# Fitting a minibinder to an acidic, aromatic site on a Bacteroidales hydrolase

The target is a lipid-binding hydrolase from Bacteroidales, possibly just one domain of it. The site mixes exposed aromatic rings with aspartates and glutamates, so a binder must cover nonpolar surface without stranding charged groups or backbone carbonyls away from water. All structures and outcomes here are computed, and none has been measured.

Target sequence: MKKYINYAILLIGMIFFNACSKEDIPMTSTVDVAGEWMVTVDVVDGDKVYEDPFGYGQLMWITYNTSANNGTEIWVDDLKSFWETKVKVPCNVADRTFGSATPVQNAYYDCQVTVSDGKITPGGTVTPSGMPADKFECYVTYSDDEDGYTYYVHGYRRTGFVADE

Starting minibinder, 89 residues: MKYKIPELSQKGKRRVIKIEIGEDEYVFLMVKKKKDENGKEYLEIRAQKFYKKDDTYKPEPVKYVKNVPLDEQPSLAKNALELVEKLLQ

Co-folded model of the target and the binder:
Amino acid sequence: MKKYINYAILLIGMIFFNACSKEDIPMTSTVDVAGEWMVTVDVVDGDKVYEDPFGYGQLMWITYNTSANNGTEIWVDDLKSFWETKVKVPCNVADRTFGSATPVQNAYYDCQVTVSDGKITPGGTVTPSGMPADKFECYVTYSDDEDGYTYYVHGYRRTGFVADE
Amino acid sequence: MKYKIPELSQKGKRRVIKIEIGEDEYVFLMVKKKKDENGKEYLEIRAQKFYKKDDTYKPEPVKYVKNVPLDEQPSLAKNALELVEKLLQ
């Protein structure tokens, strides 16, 4: 009886700790939507799309947990590479989606930013070196953009492979 | 129709004028304030022509870029913005 009680305690502990452990966090965390992304910024103007019209090339954007770390919101941060963007947006970790139609306050400076149709697609693209990688994409608008463009931000999860940077 | 003269951005934001130069041929004329590796501010003036391929407008490989240091050539930066307006006529 003592041997089987020890196994039951371990099993119960695995159930509870798996429910509360970091291995169970994927249901309530941003780990599947968090990362470092090598992206290109295209301009959408009505029904026309212009690839990287400003010649920025590949930029690094990041997504990461908020201080609340509750799996329902995520930071989107361009590292000041494009528009000095740092915004907190809704996310759905199970669907790997983020953003909404609701403008949010930029943390870097005073403007309203809309991040919409954010999506991470596991294995959804191929890097320049030919490696399968998770795809990152979203649409962004800025309240201080006098041109009124939508920016299509898209790319792949950073692999750390030098040829893909 | 005339384009407005773009305003200079104080935080590296750009001003963009999209020019249709023919059927499915566009030029983006951009003016942006940037900093060099030493923190010196300059005005980047860029013209990028686009052509249509596969339902998307792709940049031509050759592009025009002019960099105007703001502390050394403030009048040139102003004149460049005014020239942008003339190019739209």

The starting design has no reliably predicted pose. Each variant is built on the working design, the best so far, and compared with it.

## The binder's strands and loops

Y57I, in the binder's fourth strand, is predicted to be deleterious. It trades an aromatic ring for a branched aliphatic group, but neither version docks convincingly, so contacts cannot tell us why.

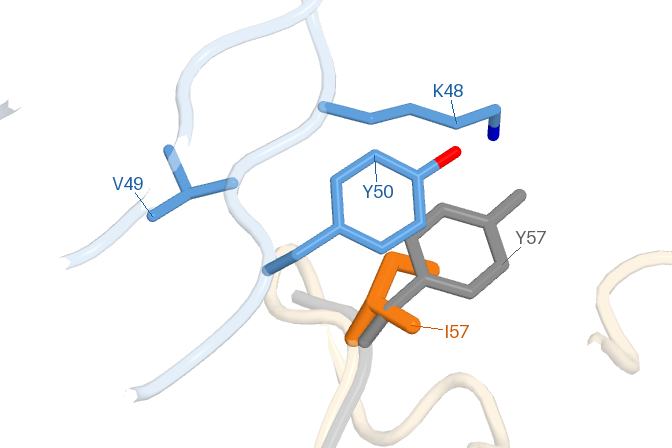
Y57I beside target K48, V49 and Y50, with the old side chain gray, the new one orange and target residues blue. These views use one predicted model apiece and draw its polar contacts as dashes; only those that persist from model to model count as bonds in the text.

In the second strand, F28L is also predicted to be deleterious. Leucine stays hydrophobic but gives up the flat ring, and again there is no dependable pose to interpret.

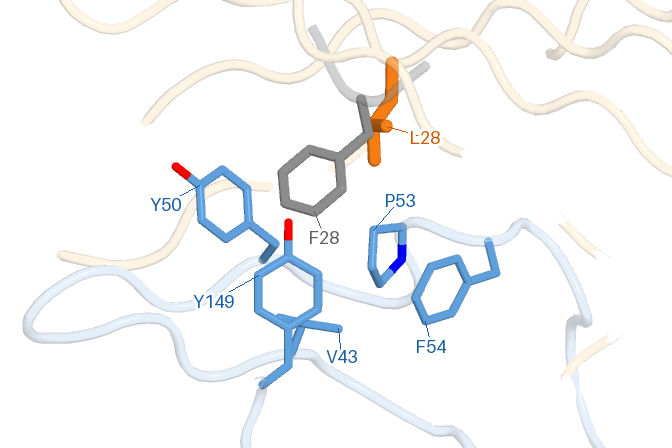
F28L with target V43, Y50, P53, F54 and Y149.

The loop replacement K63T is predicted to be beneficial. The complex now has a defined pose, although T63 makes no consistent contact with the target, so the effect may be indirect. This variant becomes the working design.

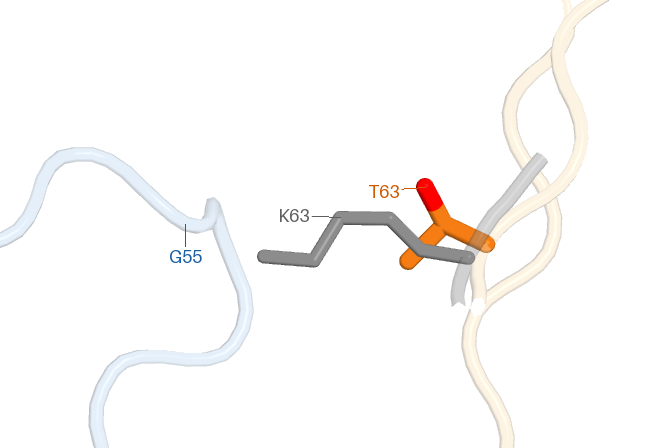
K63T near target G55.

Near the binder's N-terminus, K2R is predicted to be neutral. The charge is preserved and neither side chain engages the target steadily. Elsewhere, binder P59 stops packing against target E51, at no evident cost. We keep K2.

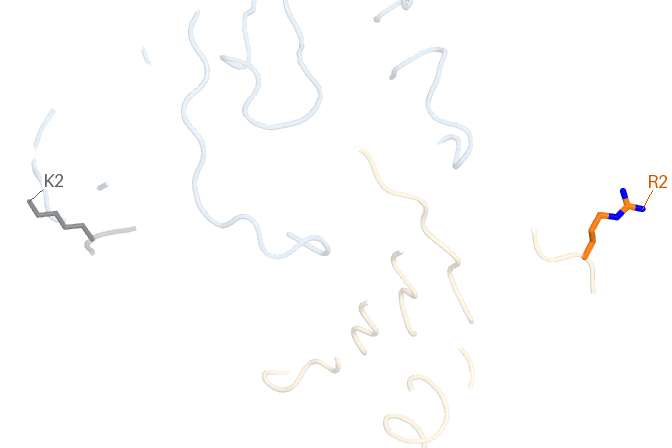
K2R, with the old binder laid onto the new pose and no target residue close enough to draw.

## Around the target's D45 to G55 segment

K18I, in the first strand, is predicted to be deleterious. The lysine forms a salt bridge with target D45 and both hydrogen-bonds to and lies against target Y50. Isoleucine can make neither polar interaction, which plausibly explains why the pose becomes uncertain.

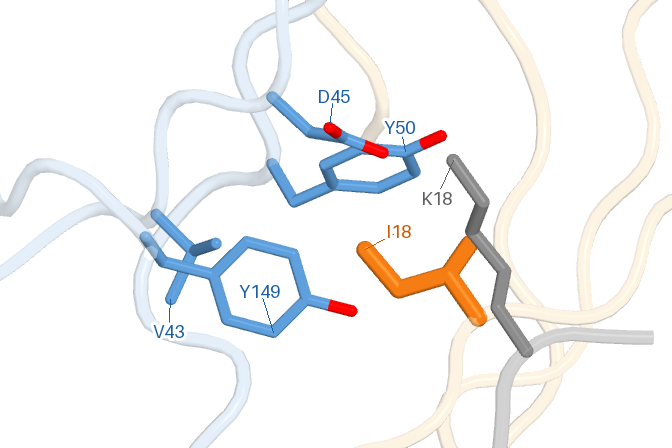
K18I with target V43, D45, Y50 and Y149.

For the loop replacement P6R, the predicted effect is deleterious. The proline has no persistent target contact, yet the variant loses its defined pose. Proline may help by restraining the loop, but the contacts offer no explanation.

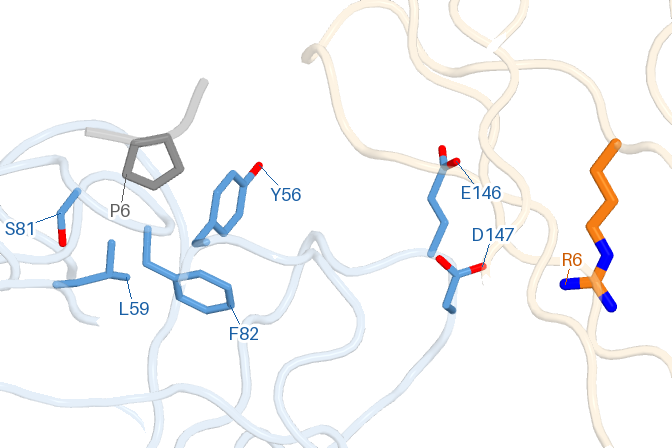
P6R laid onto the earlier design's pose, with target Y56, S81, F82, E146 and D147.

Q48F, in the third strand, is predicted to be strongly deleterious. The glutamine only grazes target P53, and with phenylalanine no credible pose remains. There may be too little room here for a rigid ring.

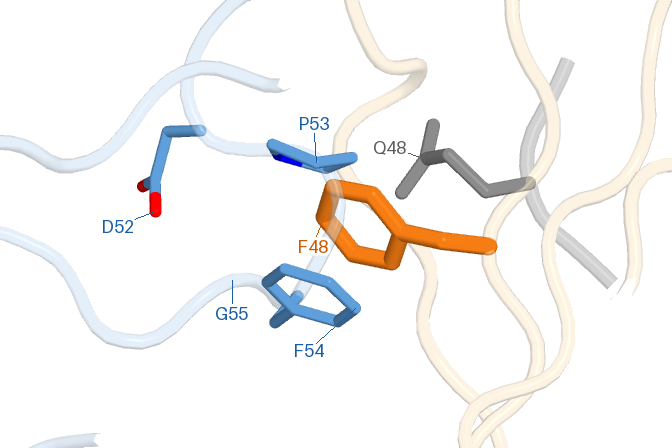
Q48F with target D52, P53, F54 and G55.

Back in the N-terminal loop, Y3M is predicted to be neutral. Neither tyrosine nor methionine holds a contact with the target, consistent with a position outside the interface. The working design retains Y3.

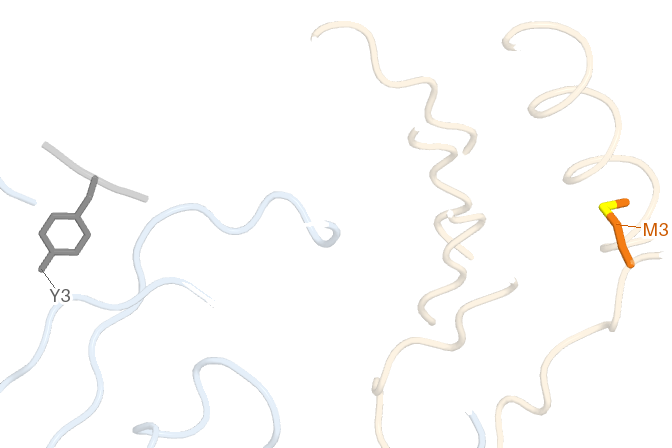
Y3M, with the old binder laid onto the new pose and no target residue near enough to show.

Y57F is predicted to be severely deleterious. Binder Y57 rests against target K48, V49 and Y50, while its backbone hydrogen-bonds to the backbone of target V49 and E51, as in paired β-strands. Phenylalanine could in principle do all of this, yet the pose is no longer reliable. Both replacements tried here remove the hydroxyl, but the contacts do not reveal why it should matter.

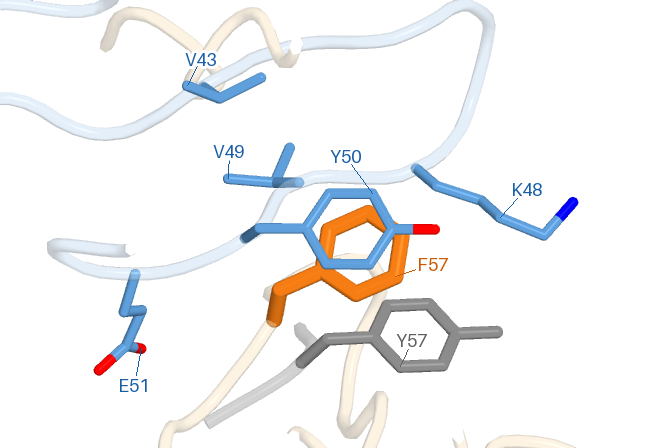
Y57F laid onto the earlier design's pose, with target V43, K48, V49, Y50 and E51.

At the neighbouring position, K58V is predicted to be strongly deleterious. The lysine lies along target E51 and forms a salt bridge with it, whereas the valine variant fails to dock convincingly. A short, branched, nonpolar side chain is probably a poor neighbour for this glutamate.

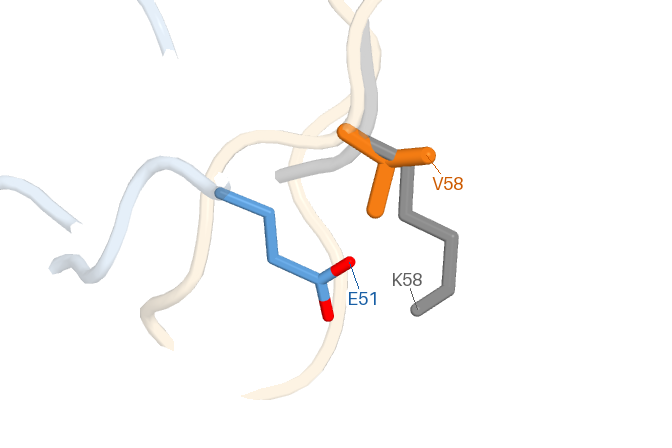
K58V laid onto the earlier design's pose, beside target E51.

Q48T is predicted to be strongly beneficial. Where glutamine merely brushes target P53, threonine hydrogen-bonds to its backbone. The binder also shifts: its K13 and R14 gain salt bridges with target E84, and R14 hydrogen-bonds to the backbone of target W83. In exchange, binder R14 and Y26 stop packing on target F54 and K48, respectively, and binder V16 loses a backbone hydrogen bond to target D147.

A compact, polar, strand-favoring residue seems to let the binder settle differently, so the gain may extend well beyond the new bond. T48 joins T63 in the working design.

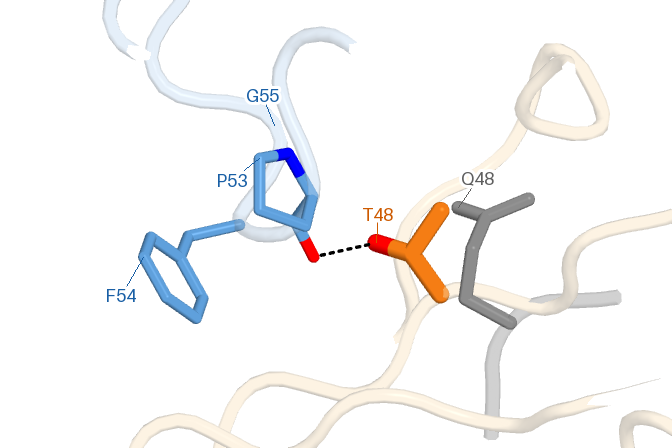
Q48T with target P53, F54 and G55.

Together, I19V and F50N are predicted to be highly beneficial. Binder position 19, in the first strand, has no steady target contact before or after. In the third strand, binder F50 packs against target Y50, E51 and P53, while the smaller asparagine keeps the P53 contact and hydrogen-bonds to that residue's backbone.

Binder T48 switches its hydrogen bond from the backbone of target P53 to that of F54. Binder F28 leaves target Y149 and gains F54, binder M30 meets target F82, and binder T63 loses a contact it had acquired with target G55. Satisfying two adjacent backbone groups is an attractive explanation, but neither replacement is tested alone, so we cannot divide the credit. Both are carried forward.

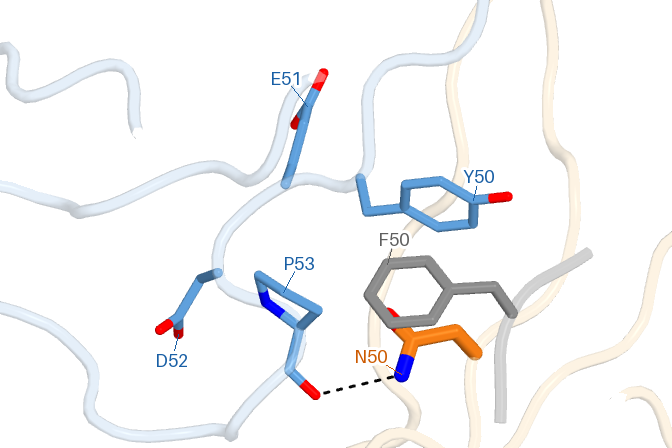
F50N with target Y50, E51, D52 and P53.

## Side chains facing the target's D45, E51 and F54

K18F is predicted to be strongly deleterious. The ring still packs on target Y50, but lysine's hydrogen bond to it and salt bridge to target D45 disappear. Binder Y26 and T56 also lose contacts with target K48 and V49. New packing of binder R14 and K58 on target E84 and E51 apparently cannot compensate.

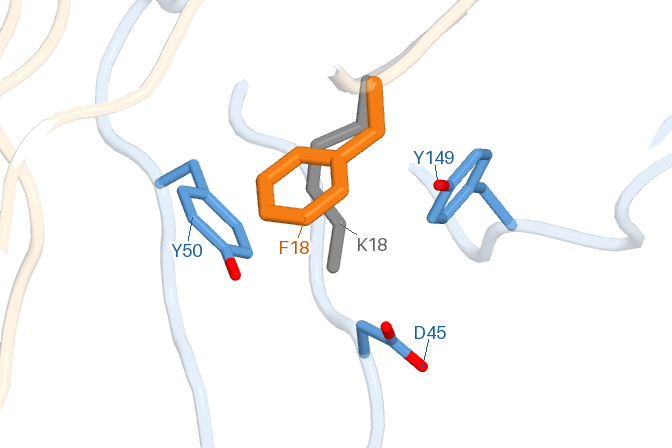
K18F with target D45, Y50 and Y149.

With K18P, the prediction is again strongly deleterious. Proline touches target Y149 and gives up all of lysine's interactions with target D45 and Y50. Lacking a backbone NH, it may also disturb the binder's strand.

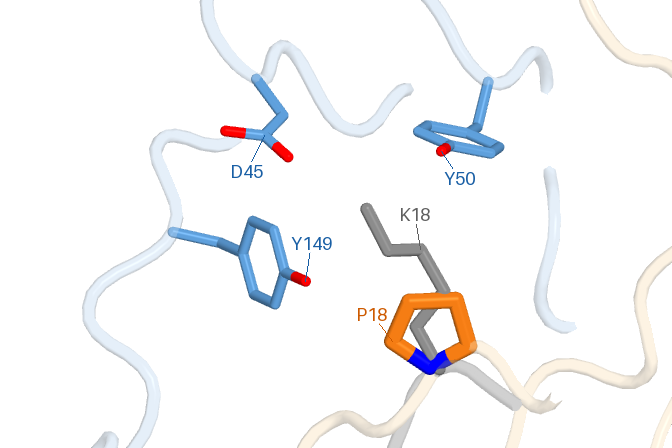
K18P with target D45, Y50 and Y149.

K58Q is predicted to be neutral. The salt bridge to target E51 goes, but glutamine packs against that residue. Set beside the valine result, obtained on an earlier design, this suggests that a long, polar side chain matters more here than charge. The working design keeps K58.

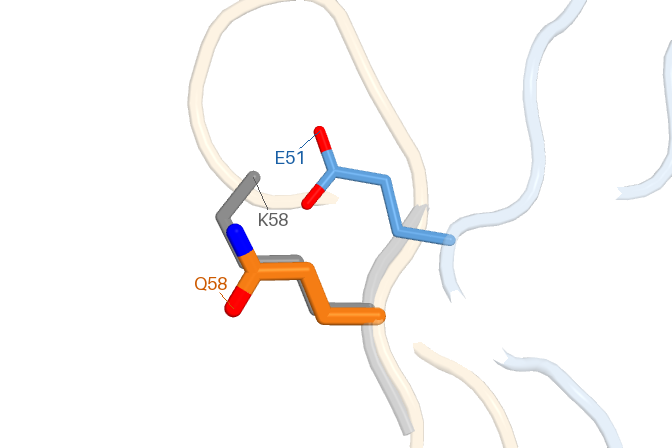
K58Q beside target E51.

Tried on the current working design, K18I is predicted to be strongly deleterious. Isoleucine packs on target Y50 but loses both of lysine's polar interactions. Farther away, binder S9 gains hydrogen bonds to target E146 and binder K13 moves from target Y109 to W83, while binder R14 loses its bonds to target W83 and E84. Every replacement at position 18 removes the amino group that links target D45 and Y50, the likeliest common cause.

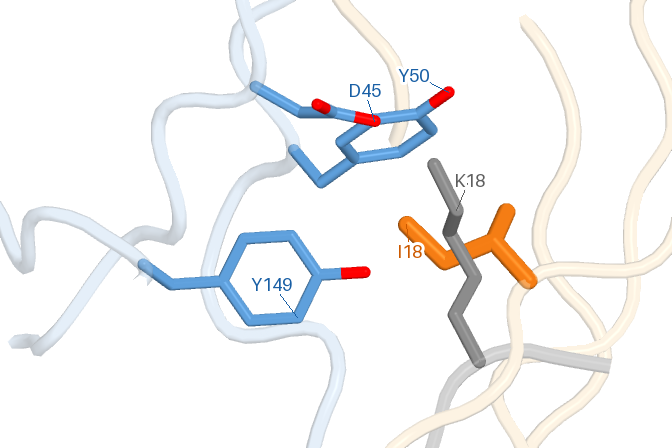
K18I with target D45, Y50 and Y149.

T48W is predicted to be severely deleterious. The threonine nestles against target F54 and hydrogen-bonds to its backbone, and with tryptophan no trustworthy pose is found. As with phenylalanine, a bulky ring probably cannot fit so close to the target's loop.

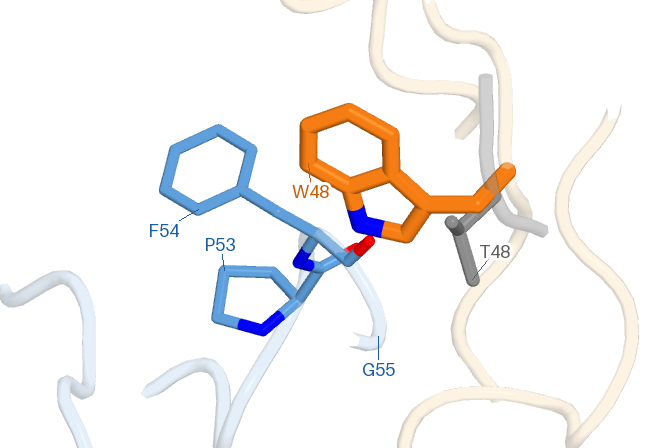
T48W laid onto the earlier design's pose, with target P53, F54 and G55.

## The assembled interface

The best design overall carries I19V, Q48T, F50N and K63T. It is predicted to be far better than the start, with a confidently modelled interface.

Final sequence: MKYKIPELSQKGKRRVIKVEIGEDEYVFLMVKKKKDENGKEYLEIRATKNYKKDDTYKPEPVTYVKNVPLDEQPSLAKNALELVEKLLQ

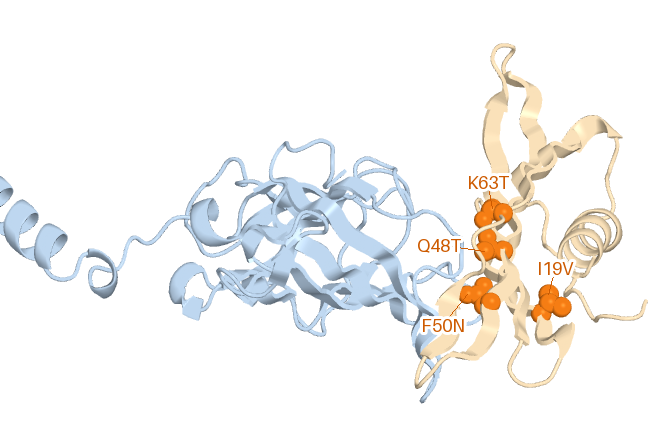
The final complex, with the target pale blue, the binder pale orange and side chains that differ from the start as orange spheres.

## What this target asks of a binder

The predictions favor a hydrophobic centre bordered by well-placed polar groups. Binder V16, F28 and M30 all cover target F54 and between them reach its neighbours, including Y50, F82 and W83. Of the three, only F28 is varied, and phenylalanine fares better than leucine in the starting design.

Along the target's P53 to G55 backbone, the models favor hydrogen-bond donors: threonine at binder position 48, alongside R46 and N50, although asparagine's benefit is seen only together with I19V. At the target's strand edge, binder Y57 pairs with V49 and E51 and does better than isoleucine or phenylalanine. Position 58 accepts lysine or glutamine beside target E51.

Basic residues meet the acidic rim. Binder K18, linking target D45 and Y50, is the best-supported case. Binder K13 and R14 pair with target E84, and binder R15 with target E146 and D147, though these three are never varied.

The predictions argue against nonpolar residues at binder position 18, large rings at 48, valine at 58 and loss of the hydroxyl at 57. Away from the steady contacts, positions 2 and 3 tolerate the replacements tried, but proline is preferred to arginine at 6 and threonine to lysine at 63, so a residue that seems idle can still matter to the predicted complex.